The target was a CYTH domain-containing protein from Clostridia, or possibly one domain of it.

Target sequence: MLEVELRTFINKNKYEELLKFFKDKNLRITEEKQITCYFEGDKDFRLMLTDEYCQLWLKDGELHDDAREEQIVKVDNIYKDSLIKMLYKLGYEEEIKWYRVRNSLVWDGIYVTIDYTHGYGYILEVEIQVENDEDIENAKAKLQELFKALNVELTEKSEFKDKFEDYKKNWREYTKDASTNFLTKAVR

Its site combined helical, strand and loop surfaces, and the starting design was a 66-residue minibinder that approached it with two helices.

Starting sequence: MEDLIEQIKKLYQIFMELFQEYVERREKNGDDPEDDKKIEEVFEEMFELMRPMLEDLKKEEEEEKQ

Predicted starting complex, target first:
Amino acid sequence: MLEVELRTFINKNKYEELLKFFKDKNLRITEEKQITCYFEGDKDFRLMLTDEYCQLWLKDGELHDDAREEQIVKVDNIYKDSLIKMLYKLGYEEEIKWYRVRNSLVWDGIYVTIDYTHGYGYILEVEIQVENDEDIENAKAKLQELFKALNVELTEKSEFKDKFEDYKKNWREYTKDASTNFLTKAVR
Amino acid sequence: MEDLIEQIKKLYQIFMELFQEYVERREKNGDDPEDDKKIEEVFEEMFELMRPMLEDLKKEEEEEKQ
Repeated sequence: MLEVELRTFINKNKYEELLKFFKDKNLRITEEKQITCYFEGDKDFRLMLTDEYCQLWLKDGELHDDAREEQIVKVDNIYKDSLIKMLYKLGYEEEIKWYRVRNSLVWDGIYVTIDYTHGYGYILEVEIQVENDEDIENAKAKLQELFKALNVELTEKSEFKDKFEDYKKNWREYTKDASTNFLTKAVR
Repeated sequence: MEDLIEQIKKLYQIFMELFQEYVERREKNGDDPEDDKKIEEVFEEMFELMRPMLEDLKKEEEEEKQ
């Protein structure tokens, strides 16, 4: 399966408009608060924390650029402190932390996420899975037509790069307020 | 039961990868061979992470005998 996706920044008004639009269609929207930690080092490794679980994600190394294996494990939040303690014991330090409110839904076979990421912005992402390379251009066209129907324009690739580099440099300051009480459920 | 067992296996696999990177970093830094006891201590602490999960698994096995 191949993933074809488009993503763009939107403003707060469009974020609220899109959530209302999809709610009015009686689509199931799943809202989840996520803290995702990336760490310094050679491994592509992530720790995600939510109100309900935590998740470790490791993308296997450099051996195959085309097909990197993923190792993903989801654990109950009662183990959260042990996981964090072990990561520090292994010498990992946080490189970037994301504080995200993610709204997820499926519409006409299209995976839609509508995110508010603190200190970064509001992002619409749409994704279709296809089986063959020959289907990629049709999928892109379908996603572009969806953006037109939603009155959303694509963000330039250079703008995404610039925003990411700015966030990577400044995320501690940008998320200082969010880092307090972002998740509402402690370990139960 | 099998979800918990599979979860433990995946967690162990991930930590073994991270532990290998830890060892490689110590070798790059020219760490003292006498600090090999530290490496063993870190490895043992990885198993302590899994101890509460292992205890939960043991309780589930005892309940299934009924």

The binder's first helix lay across target strand residues Leu56, Leu58 and Val73 and reached the loop residues Lys43 and Tyr92. The second followed the target's helical face from Tyr79 to Leu90. Nothing was measured in the laboratory: all structures and outcomes were computed. Every swap was made in the binder, starting from the best design so far.

## Positions 7, 15 and 45

Swapping glutamine 7 to glutamate, phenylalanine 15 to histidine and glutamate 45 to glutamine gave a far worse predicted interface. No reliable pose emerged. Phe15 had rested against target Leu56, Leu83 and Met86, where polar histidine may fit poorly, although the other swaps could also have contributed.

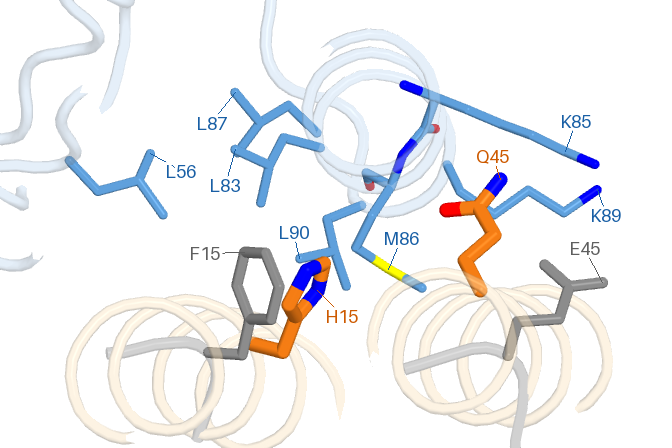
Phenylalanine 15 to histidine and glutamate 45 to glutamine, overlaid on the earlier pose near target Leu83, Met86 and Lys89, with old side chains gray, new ones orange and target residues blue. Dashes in these pictures mark polar contacts in a single prediction; a bond that most other predictions lack is treated as absent in the text.

## Position 52

Changing proline 52 to arginine was estimated to strengthen binding. Arginine kept the contact with target Tyr79 and added a hydrogen bond to the backbone of target Ile78, which proline cannot donate. Removing a proline may also have steadied the helix. Although binder Gln7 lost a hydrogen bond, this mutant became the best design so far.

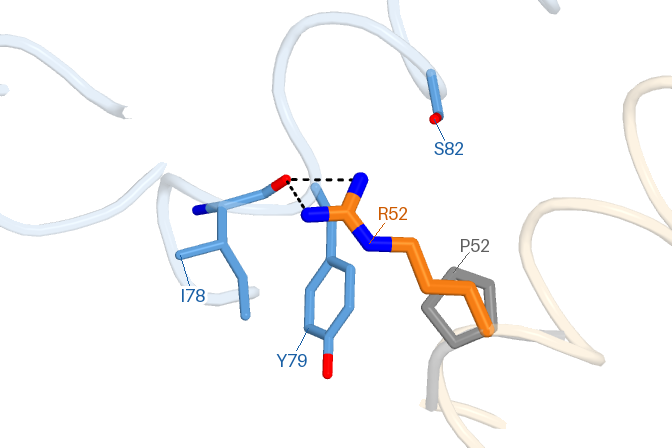
Proline 52 to arginine beside target Ile78, Tyr79 and Ser82.

## Position 14

The swap of isoleucine 14 to leucine made a much poorer predicted binder. Leucine still touched target Leu56 and Leu58 but exchanged Gln71 for Val73. Further along, binder Leu18 and Glu21 lost hydrogen bonds to the target's loops, suggesting that the altered branching disturbed the helix's seating in this background.

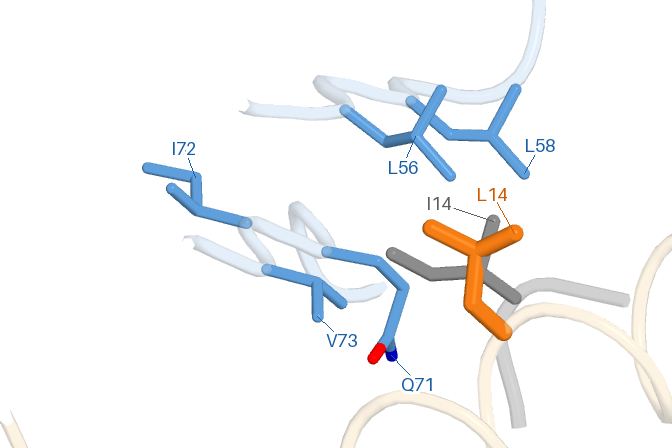
Isoleucine 14 to leucine among target Leu56, Leu58, Gln71 and Val73.

## Position 38

With lysine 38 changed to arginine, the target was expected to find a far looser partner. Lysine had made no lasting contact, whereas arginine reached target Lys89 and Leu90. However, the same two loop hydrogen bonds disappeared, and binder Ile14 left target Leu58. The added contact may have come at the first helix's expense.

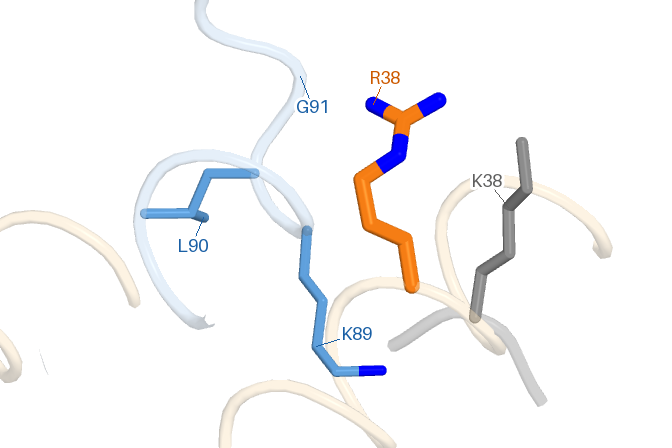
Lysine 38 to arginine near target Lys89 and Leu90.

## Position 17

Swapping glutamate 17 to tyrosine left the predicted interface about as good as before. The ring lay against target Leu58 and Asp60, perhaps compensating for the lost salt bridge to target Lys43. Loop hydrogen bonds vanished here too, so their loss alone could not explain the preceding two results. The swap was not kept.

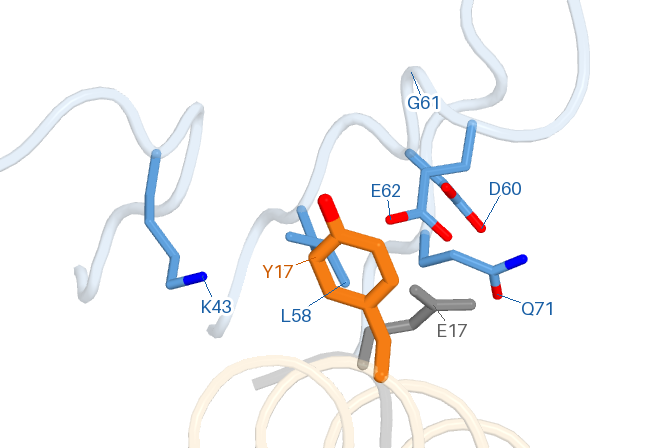
Glutamate 17 to tyrosine near target Lys43, Leu58 and Asp60.

## Positions 14, 17 and 18

Together, isoleucine 14 to leucine, glutamate 17 to alanine and leucine 18 to phenylalanine sharply reduced estimated binding. The binder could not be placed with confidence. Leu18 had nestled among target Lys43, Phe45, Leu90 and Tyr92, where a rigid ring might not fit, but Leu14 alone had already been costly.

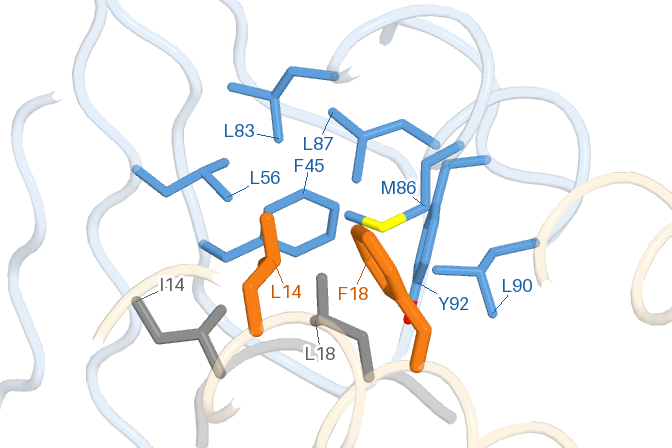
Leucine 18 to phenylalanine and isoleucine 14 to leucine, overlaid on the earlier pose near target Phe45, Leu56 and Tyr92.

## Positions 18, 52 and 56

The mutant combining leucine 18 to methionine, arginine 52 to lysine and aspartate 56 to asparagine was predicted to be a much weaker binder. Its pose was unresolved. These conservative swaps altered both the packing against target Phe45 and the hydrogen-bonding partners of target Ile78 and Tyr79, so no single cause could be assigned.

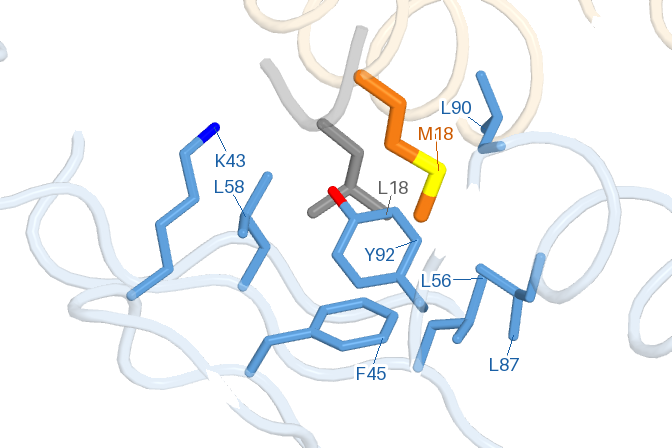
Leucine 18 to methionine near target Phe45, Leu90 and Tyr92.

## Positions 15, 21 and 53

Changing phenylalanine 15 to tyrosine, glutamate 21 to valine and methionine 53 to tyrosine was expected to loosen the pairing greatly. The binder shifted, and Tyr15 lacked the contacts Phe15 had made with target Met86 and Leu90. Val21 touched target Phe45 but could not reproduce glutamate's hydrogen bonds to target Asp42, Lys43 and Tyr92. Tyr53 stayed against target Tyr79.

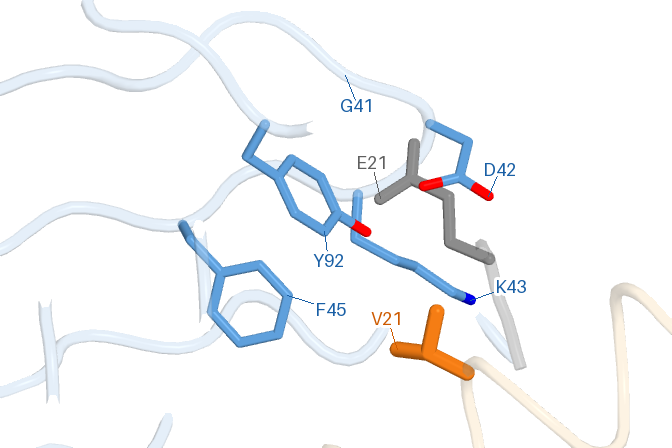
Glutamate 21 to valine near target Asp42, Lys43, Phe45 and Tyr92.

## Positions 17, 18 and 41

The predicted interface was far poorer after swapping glutamate 17 to aspartate, leucine 18 to asparagine and glutamate 41 to lysine. No dependable pose remained. Asparagine put a polar group in a largely hydrophobic position, while lysine replaced a salt-bridge partner of target Lys89 with a like charge. Either could plausibly have hurt.

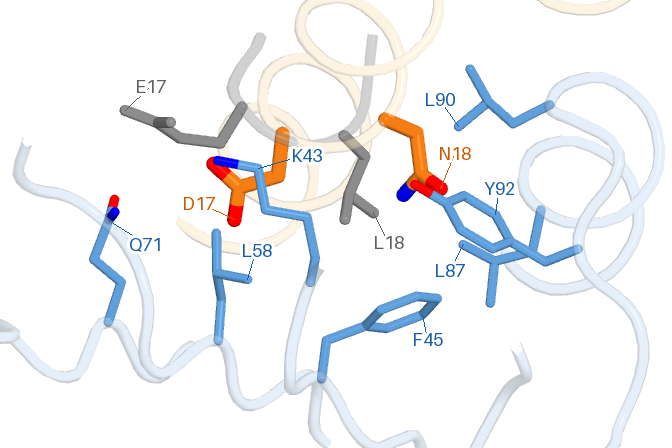
Leucine 18 to asparagine and glutamate 17 to aspartate, overlaid on the earlier pose near target Lys43, Phe45 and Tyr92.

## Positions 1, 10 and 14

Swapping methionine 1 to serine, lysine 10 to leucine and isoleucine 14 to leucine lowered estimated binding. Serine gave up methionine's contacts with target Lys74, Val75 and Asp76. Leu10 still met target Val73, and Leu14 lacked isoleucine's contact with target Gln71. Binder Gln7 regained its hydrogen bond to the backbone of target Lys74, apparently without offsetting these losses.

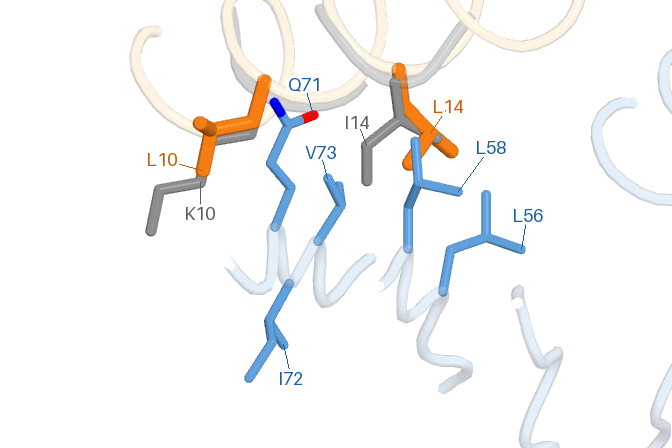
Isoleucine 14 to leucine and lysine 10 to leucine beside target Leu56, Leu58 and Val73.

## Positions 11, 22 and 28

Leucine 11 to proline, tyrosine 22 to isoleucine and lysine 28 to alanine yielded a much worse predicted binder. Its placement was uncertain. Leu11 had only grazed target Leu56, Val73 and Leu83, Tyr22 had touched target Leu90, and Lys28 had no regular partner. Proline's tendency to break helices offered a plausible, untested explanation.

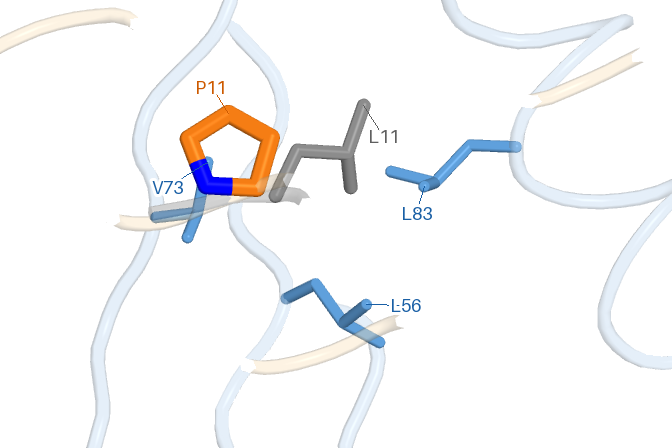
Leucine 11 to proline near target Leu56, Val73 and Leu83.

## Positions 2, 14 and 22

With glutamate 2 to lysine, isoleucine 14 to leucine and tyrosine 22 to glutamine, the target was expected to gain a tighter partner. Leu14 met target Leu56, Leu58 and Val73, and its backbone hydrogen-bonded to target Gln71. Binder Leu11 and Phe15 gained contacts with target Leu83 and Leu87, respectively. Lys2 stayed clear of the target and Gln22 only brushed it.

Since Leu14 alone had fared badly, its effect seemed to depend on its companions. Perhaps removing the bulky tyrosine let the helix settle differently. All three swaps were carried forward.

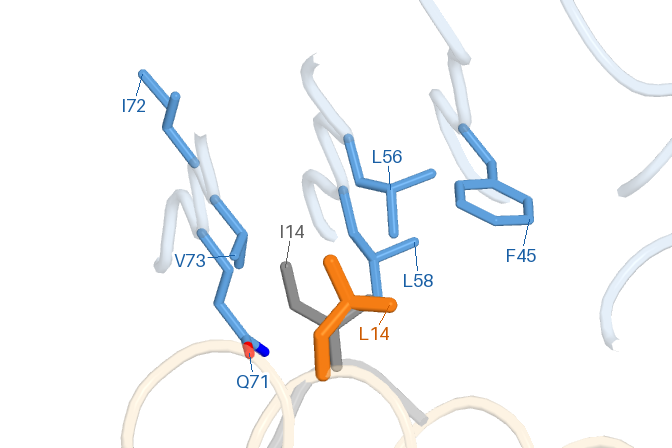
Isoleucine 14 to leucine beside target Leu56, Leu58, Gln71 and Val73.

## Positions 15, 45 and 53

Swapping phenylalanine 15 to tyrosine, glutamate 45 to arginine and methionine 53 to glutamine made the predicted interface far worse. No convincing arrangement was found. Tyrosine added a hydroxyl where Phe15 had met target Leu83, Met86 and Leu87. Arginine reversed the charge facing target Lys89, and glutamine replaced a nonpolar neighbour of target Tyr79. Each was a possible liability.

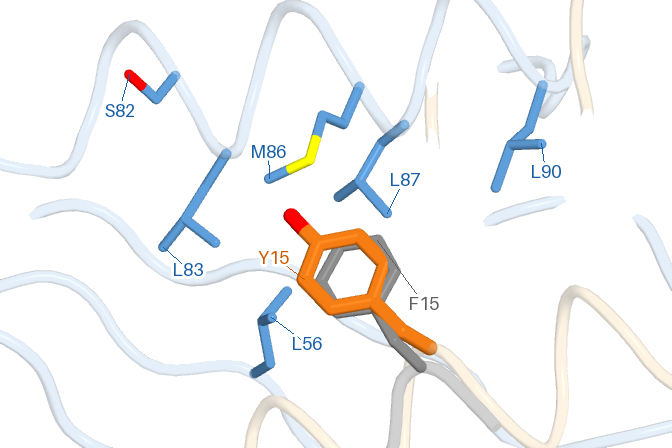
Phenylalanine 15 to tyrosine, overlaid on the earlier pose near target Leu83, Met86 and Leu87.

## Positions 10, 15 and 41

Lysine 10 to leucine, phenylalanine 15 to histidine and glutamate 41 to glutamine were together estimated to weaken binding severely. The pose was again undetermined. Lys10 had lain against target Val73. Histidine probably suited the hydrophobic patch around target Leu83 poorly, and neutral glutamine could not preserve the salt bridge to target Lys89.

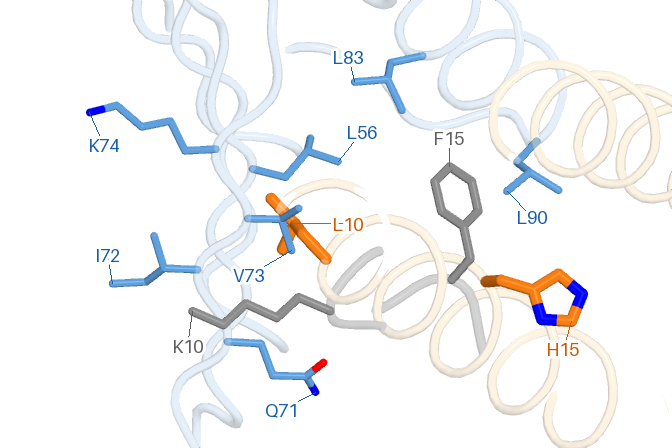
Phenylalanine 15 to histidine and lysine 10 to leucine, overlaid on the earlier pose near target Val73 and Leu83.

## Positions 7, 11 and 45

Glutamine 7 to asparagine, leucine 11 to phenylalanine and glutamate 45 to threonine produced a far weaker predicted binder. It lacked a trustworthy pose. The shorter asparagine may have missed the backbone of target Lys74, and phenylalanine may have crowded target Val73 and Leu83. Threonine also removed a negative charge paired with target Lys89.

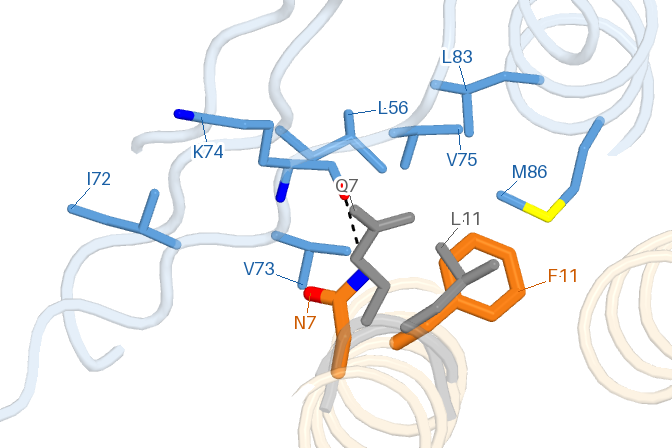
Leucine 11 to phenylalanine and glutamine 7 to asparagine near target Val73, Lys74 and Leu83.

## Positions 4, 17 and 57

Changing leucine 4 to lysine, glutamate 17 to aspartate and leucine 57 to isoleucine was expected to tighten the pairing. Asp17 hydrogen-bonded to target Gln71, replacing glutamate's contacts with target Lys43 and Leu58, and binder Phe19 reached target Leu90. Positions 4 and 57 made no persistent contact before or after, though indirect effects could not be excluded. All three swaps were kept.

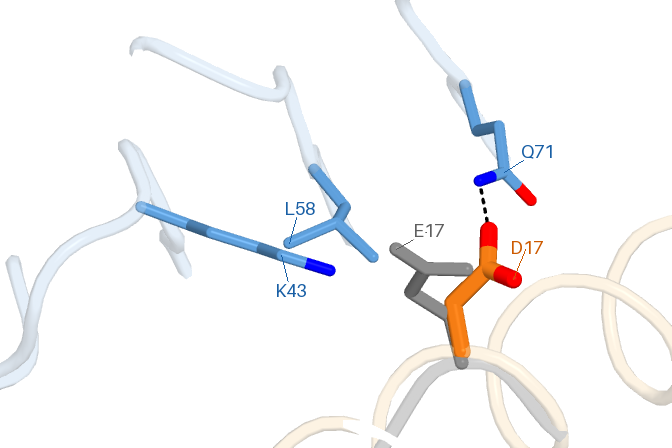
Glutamate 17 to aspartate near target Lys43, Leu58 and Gln71.

## The resulting design

This last mutant was the best overall, with a confidently modelled interface and far better predicted binding than the start. It carried Lys2, Lys4, Leu14, Asp17, Gln22, Arg52 and Ile57.

Final sequence: MKDKIEQIKKLYQLFMDLFQEQVERREKNGDDPEDDKKIEEVFEEMFELMRRMLEDIKKEEEEEKQ

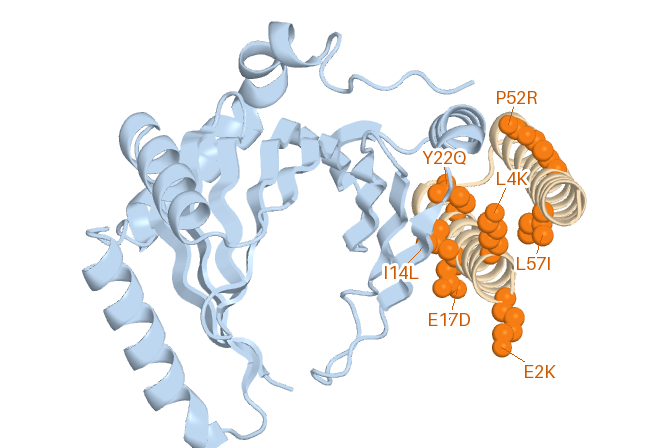
The final complex, with the target pale blue, the binder pale orange and side chains differing from the start as orange spheres.

The predictions favored a hydrophobic core of binder Leu11, Leu14, Phe15 and Leu18, covering target Phe45, Leu56, Leu58, Val73, Leu83, Met86 and Leu87. Binder Val42, Leu49 and Met53 extended this packing along the target's helical face. Every mutant altering position 11, 15 or 18 fared far worse, although none changed it alone, and leucine at 14 was favored only alongside Lys2 and Gln22.

Around that core, the predictions favored acidic residues at binder positions 41 and 45 for target Lys89, and hydrogen-bonding side chains at 7 for target Lys74, at 21 and 22 for target Tyr92, and at 56 for target Tyr79. Arginine at 52, reaching the backbone of target Ile78, was the only swap predicted to help on its own, while position 17 tolerated varied chemistry. The changes to avoid, by these predictions, were arginine at 38 and, more tentatively, polar groups or larger side chains in the core, proline within the first helix, and loss of negative charge opposite target Lys89.